# Swaps in a minibinder against an organic solvent tolerance-like domain

The binder covered a surface made mostly of β-strands, where exposed backbone offered hydrogen bonds beside a stretch of nonpolar side chains. That surface belongs to an organic solvent tolerance-like N-terminal domain-containing protein from Alphaproteobacteria.

Target sequence, possibly one domain of the protein: MTVFRNLILSLPLVFAATGLLAQGTQVAFGTIQDNSGLPVEVTADSLAVDQNAGTALFTDNVIVIQGEMRLSADNVLVVYDTTAQAIDRIEATGNVVLISGQDAAESERADYNVDDGTIVMSGSVLVAQGPSAISADTMTVQISDGTAQMSGRVKTVLQTGDQ

Starting binder, 81 residues: ESIEDRVARRLRQEGFSPDEIRAVSITGEDLELEESDDPNKFTFRMSKRITAAFNSRPFRAFRAALRLLRDEVREEARRRQ

The two are predicted to dock like this:
Amino acid sequence: MTVFRNLILSLPLVFAATGLLAQGTQVAFGTIQDNSGLPVEVTADSLAVDQNAGTALFTDNVIVIQGEMRLSADNVLVVYDTTAQAIDRIEATGNVVLISGQDAAESERADYNVDDGTIVMSGSVLVAQGPSAISADTMTVQISDGTAQMSGRVKTVLQTGDQ
Amino acid sequence: ESIEDRVARRLRQEGFSPDEIRAVSITGEDLELEESDDPNKFTFRMSKRITAAFNSRPFRAFRAALRLLRDEVREEARRRQ
């Protein structure tokens, strides 16, 4: 009839802490910046245009620059709405590397939604942060916040050579 | 007068503002044009890289610049024959 339950109160705090850690793996990526007014510059070996589909495909050794954001890939497709005066999206495929500020990430694919200000990197995503790296299936970069959310098989991968 | 300068002049003739024209640049040396049966599908290739600069909004000047560059490269190739 007397006391034996002090251990039970500590278990909820442990679960609450793990819940906060499971809030999605958010990392800082780049800096808080507003790139919307800055020009986009694309360099490539070839440029294929389809005016009916509203596409411009940059191919081979592609580099995309906007402000402090830099992306490289094998192919970059710019899709635009032929009736609206804006780019709909930019799709990068093949050996994608995104650099923003001091941060770098790589993947198989990146999709930039211009209206949402988001870049979704997918396919074997790897982010380098200081002496370590984080891998995942997907990373969503919110450009205005300087943050990214990583999801799908998220794990820390220590970098060799950090000494 | 370079191809790039002729494209800029033709953009002015089509009513684009100086600010819109300055925001658009498509550069490269020795541009080669590959055309298909569809005149709205074409490819630029070069011995040196293509660089294109544009704003995400408004995009109309860049779209027009692509068409005008096709026309100017086609005309340049005919003068060389």

The binder's third strand paired with target Leu47 and Val49, and its fourth with target Val40, Val42 and Ala44. The following loop and third helix lay near target Tyr80 and Ile87. All structures and outcomes here are a model's predictions, and none was measured in a lab. Each trial made one swap in the incumbent, the best binder so far.

## Trial 1: arginine in place of Phe44

This variant was a far poorer predicted binder. In the third strand, Phe44 had paired backbones with target Leu47 and rested against it. With arginine, the binder could not be placed reliably, so its contacts were unknown. A charge probably suited this nonpolar spot badly.

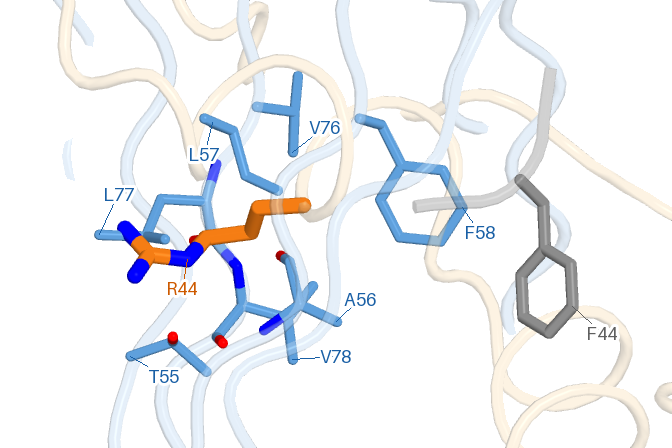
Arginine (orange) in place of Phe44 (gray), overlaid on the earlier pose, with target residues including Ala56, Phe58 and Val78 (blue). Throughout, dashed lines are the polar contacts of just the one model drawn; the text goes by what most predictions agree on, which may be fewer bonds.

## Trial 2: isoleucine in place of Met46

The ranking hardly moved. Met46, in the loop between the pairing strands, only grazed target Asp45, and isoleucine just brushed target Ala44 and Asp45. Neither greasy side chain found much to cover, and the starting design stayed.

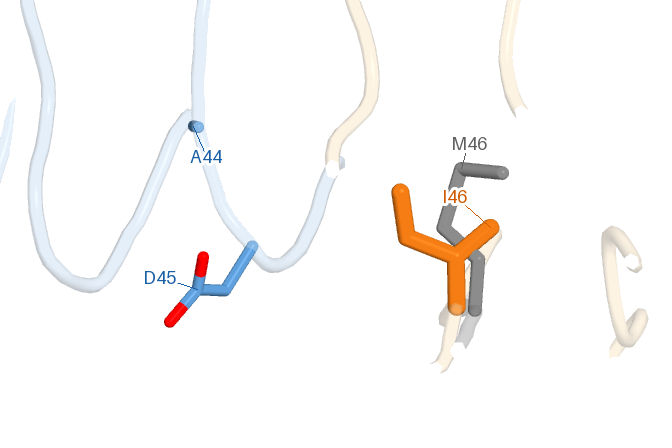
Isoleucine in place of Met46, with target Ala44 and Asp45.

## Trial 3: leucine in place of Ser56

Predicted affinity was higher, and the variant became the incumbent. In the loop after the fourth strand, serine had touched target Ile87 and shared a backbone hydrogen bond with it. Leucine kept both contacts and also reached target Val40, Tyr112 and Val114. It probably buried a hydrophobic patch that small, polar serine had left open.

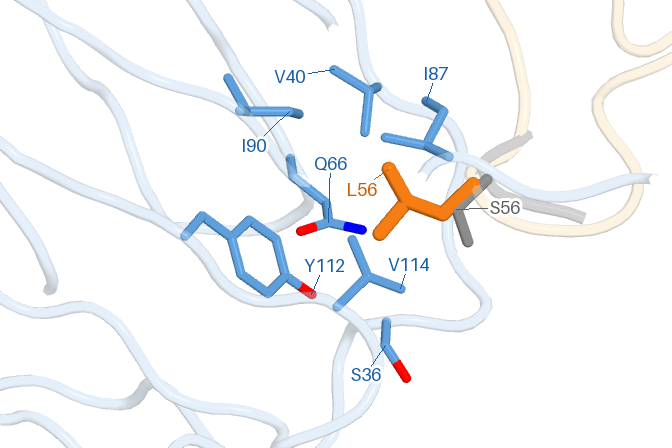
Leucine in place of Ser56, with target Val40, Ile87, Tyr112 and Val114.

## Trial 4: tyrosine in place of Phe42

The predicted effect was neutral, so phenylalanine stayed. Either ring on the third strand lay against target Val49 and Gln51, with the same backbone pairing. Tyrosine added a hydrogen bond to target Gln51, which may have done little more than replace bonds to water.

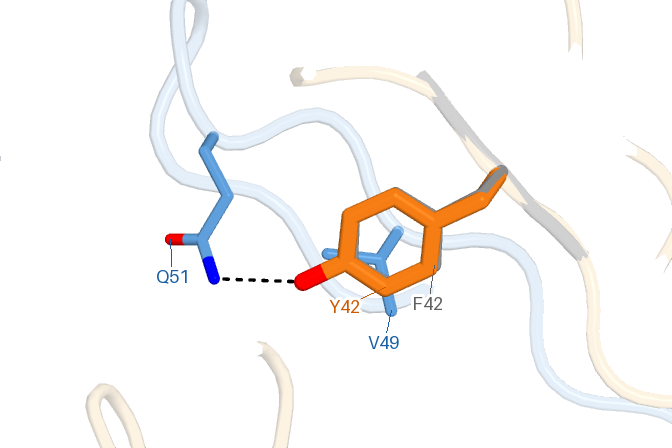
Tyrosine in place of Phe42, beside target Val49 and Gln51.

## Trial 5: proline in place of Arg63

The variant ranked level with the incumbent and was set aside. In the third helix, proline kept arginine's contact with target Tyr80 and its backbone's bond to target Gln51, but lost a hydrogen bond to the backbone of target Thr82. Binder Leu56 also lost its backbone bond to target Ile87, at no evident cost.

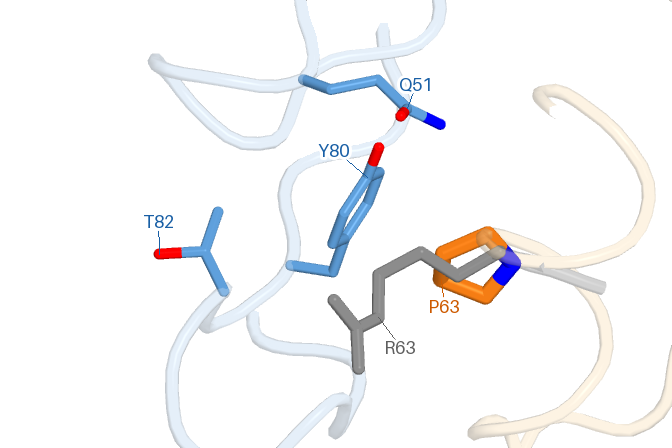
Proline in place of Arg63, with target Gln51, Tyr80 and Thr82.

## Trial 6: alanine in place of Phe59

Alanine gave a better predicted binder and was carried forward. In the loop before the third helix, Phe59 had touched target Tyr80, Ala86 and Ile87. Alanine gave up the tyrosine contact, kept a backbone bond to target Gln85 and added one to target Ala84. Binder Phe54 now reached target Val78, and binder Phe62 met target Ala56 and Tyr80. Removing the bulky ring may have let its neighbours settle closer.

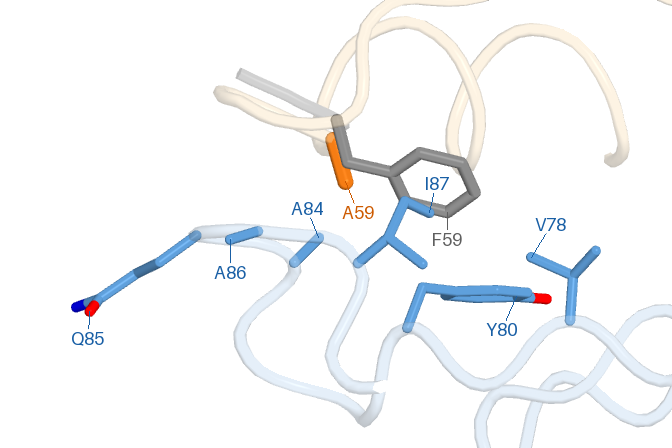
Alanine in place of Phe59, with target Tyr80 and Ala84 through Ile87.

## Trial 7: leucine in place of Phe54

This swap ranked worse and was dropped. From the fourth strand, Phe54 had nestled among target Val40, Val42, Val78 and Ile87. Leucine preserved the backbone pairing but no longer reached target Val42 or Val78, suggesting that this hydrophobic site needed the size of the ring.

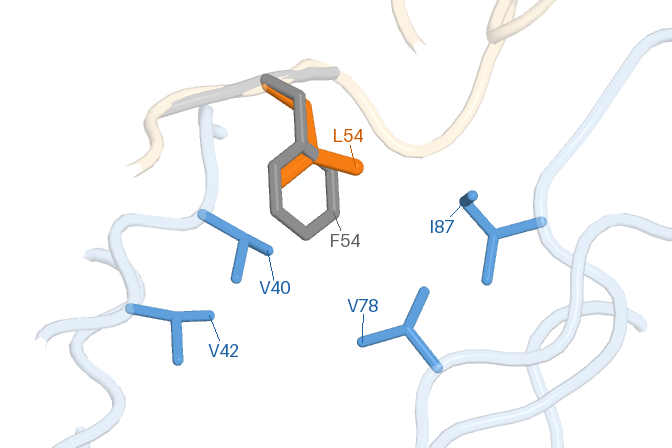
Leucine in place of Phe54, among target Val40, Val42, Val78 and Ile87.

## Trial 8: serine in place of Leu56

By the model, the reversal made the design less likely to bind. Serine still touched target Ile87 and Val114 but lost target Val40 and Tyr112. Since the backbone bond survived, leucine's advantage probably lay in nonpolar packing. Leucine stayed.

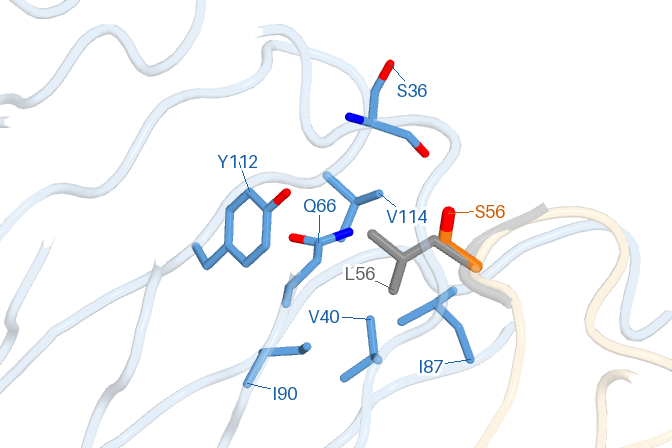
Serine in place of Leu56, with target Val40, Ile87, Tyr112 and Val114.

## Trial 9: alanine in place of Arg60

Predicted affinity was about the same, and arginine remained. At the start of the third helix, alanine stopped leaning on target Ala84 but kept the backbone hydrogen bond to it. The long, charged side chain apparently contributed little.

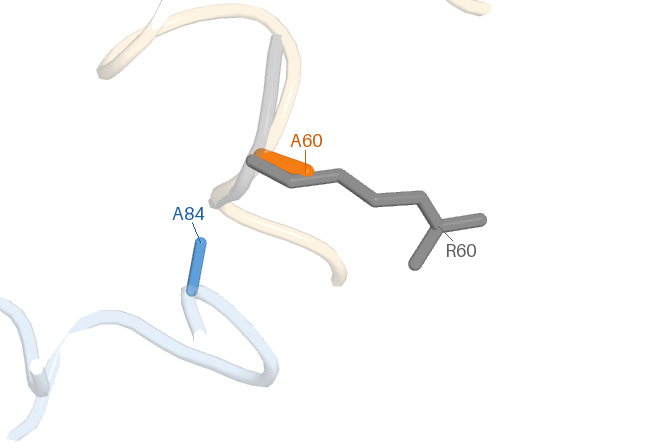
Alanine in place of Arg60, beside target Ala84.

## Trial 10: serine in place of Met46

The predicted effect was large and positive, making this the new incumbent. The contacts did not explain it: serine, like methionine, only skimmed target Asp45. Elsewhere, binder Ala59 traded target Ala84 for Tyr80, binder Arg60 met target Gln85, and binder Asp38 lost its hydrogen bond to target Asn52. A small polar residue may have suited the binder's own loop better than methionine or isoleucine.

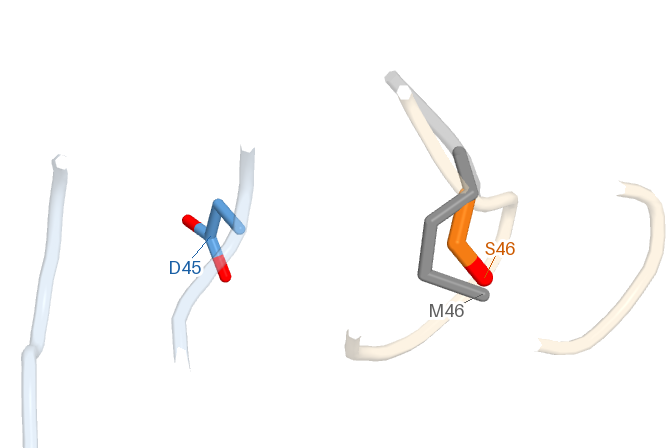
Serine in place of Met46, beside target Asp45.

## Trial 11: proline in place of Arg63

On the updated incumbent, proline again ranked about the same and was not kept. Arginine's hydrogen bond to the backbone of target Gln51 disappeared, while contact with target Tyr80 persisted. Binder Phe62 gained packing against target Ala56, Tyr80 and Ile87, perhaps offsetting the loss.

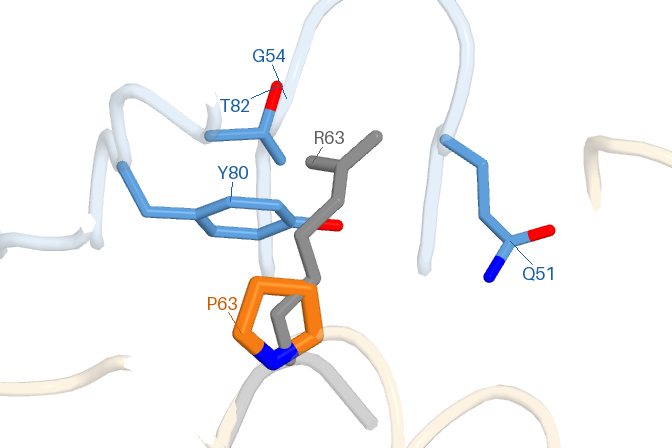
Proline in place of Arg63, with target Gln51, Gly54, Tyr80 and Thr82.

## Trial 12: methionine in place of Arg63

Methionine made neither a better nor a poorer predicted binder, so the incumbent held. It lay against target Gly54 and Tyr80 without bonding to target Gln51. Together with proline, this suggested that arginine's charge and hydrogen bonding were dispensable here.

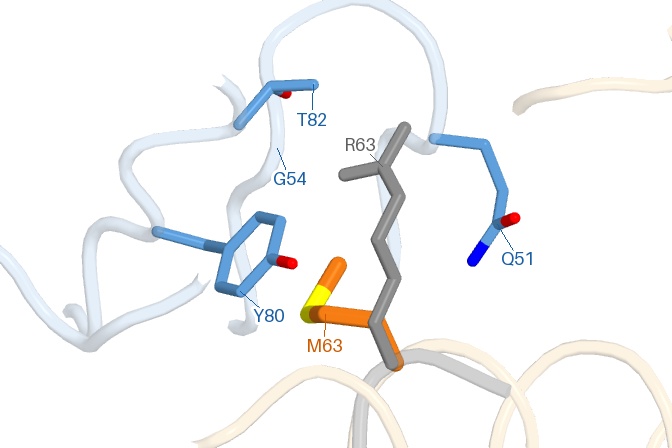
Methionine in place of Arg63, with target Gln51, Gly54, Tyr80 and Thr82.

## Trial 13: phenylalanine in place of Leu66

The swap left predicted affinity essentially unchanged and was not adopted. From the third helix, leucine had touched target Val49, and the larger ring reached target Leu47 as well. Leucine may already have covered this nonpolar spot adequately.

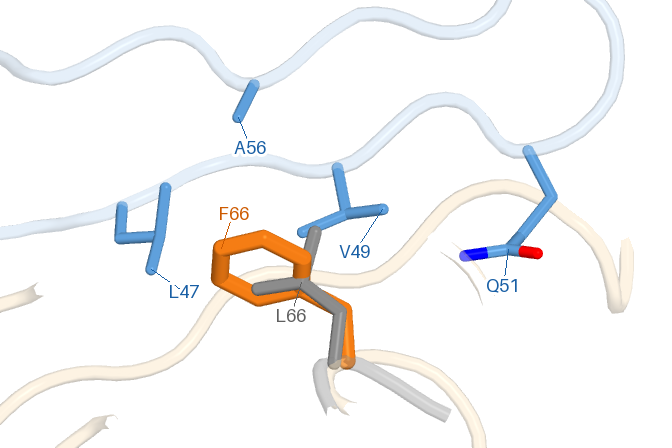
Phenylalanine in place of Leu66, with target Leu47, Val49, Gln51 and Ala56.

## Trial 14: tyrosine in place of Phe42

Once more the predicted effect was negligible, and phenylalanine stayed. Tyrosine retained the packing against target Val49 and Gln51 and again hydrogen-bonded to the latter. The shared aromatic ring seemed sufficient without the hydroxyl.

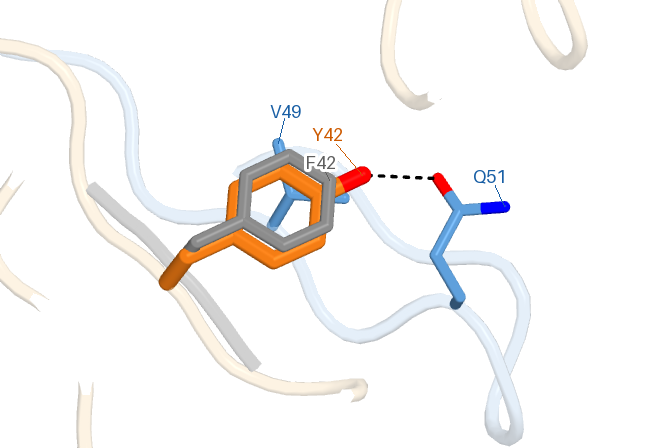
Tyrosine in place of Phe42, with target Val49 and Gln51.

## Trial 15: arginine in place of Ala59

Predicted affinity was lower, so alanine was retained. Arginine held the backbone bond to target Gln85 but lost alanine's packing against target Tyr80, Ala86 and Ile87. With both phenylalanine and arginine ranking below alanine, the likeliest reading was that this position had little room for bulk.

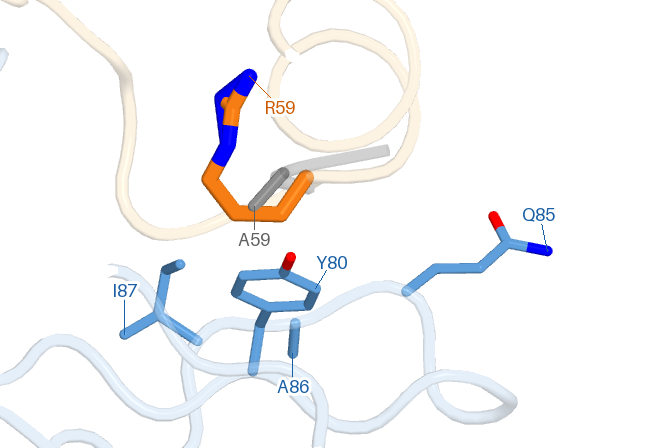
Arginine in place of Ala59, with target Tyr80, Gln85, Ala86 and Ile87.

## Trial 16: proline in place of Arg57

The variant ranked worse and was discarded. In its loop, Arg57 had touched target Ala86 and formed a salt bridge with target Asp115, whereas proline touched target Ile87 instead. Neighbouring binder Leu56 lost its backbone bond to target Ile87 and its contact with target Tyr112. Proline's rigid backbone may have distorted the loop.

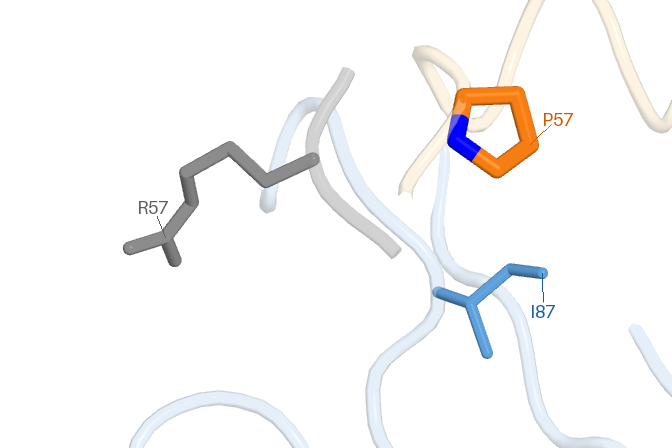
Proline in place of Arg57, with the old binder overlaid on the new pose beside target Ile87.

## Trial 17: asparagine in place of Arg57

By the model, this variant was about as likely to bind as the incumbent, which stayed. Asparagine kept contact with target Ala86 but gave up the salt bridge to target Asp115. Proline's penalty therefore probably came from loop shape more than from lost charge.

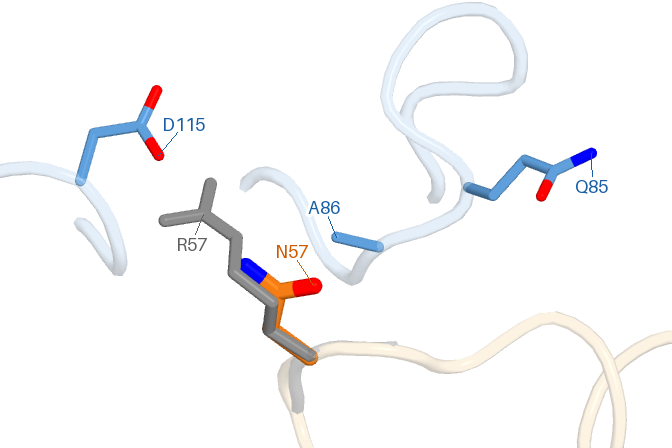
Asparagine in place of Arg57, with target Gln85, Ala86 and Asp115.

## Serine in place of Met46, leucine in place of Ser56 and alanine in place of Phe59

The best design overall carried these swaps. It ranked far better than the start, and its interface was predicted with confidence.

Final binder: ESIEDRVARRLRQEGFSPDEIRAVSITGEDLELEESDDPNKFTFRSSKRITAAFNLRPARAFRAALRLLRDEVREEARRRQ

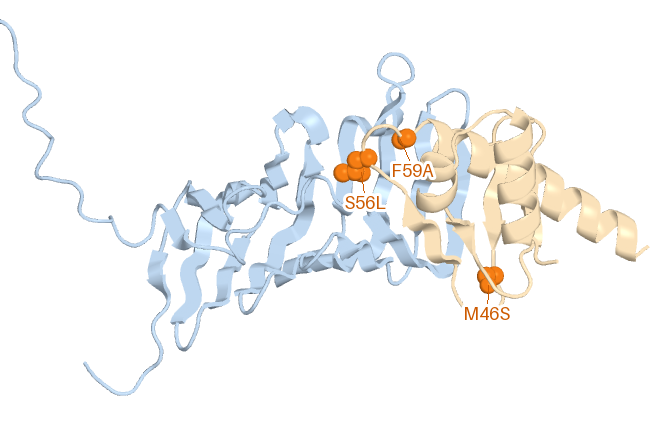
The whole final complex, with the target pale blue, the binder pale orange and side chains that differ from the start as orange spheres.

## What this target wants from a binder

The predictions favored a binder that paired its strands with the target's, through the backbones of binder positions 40, 42, 44, 50, 52 and 54, and covered the adjoining hydrophobic surface. On the binder, they preferred phenylalanine at 44 against target Leu47, phenylalanine at 54 reaching target Val42 and Val78, and leucine at 56 against target Val40 and Tyr112. They also favored small alanine at binder position 59 and, for unclear reasons, serine at 46.

The binder changes to avoid, by the model, were arginine at 44, smaller side chains at 54 or 56, bulk at 59 and proline at 57. An added hydroxyl at 42, a larger ring at 66, and the loss of charge at 57, 60 or 63 made little predicted difference in themselves.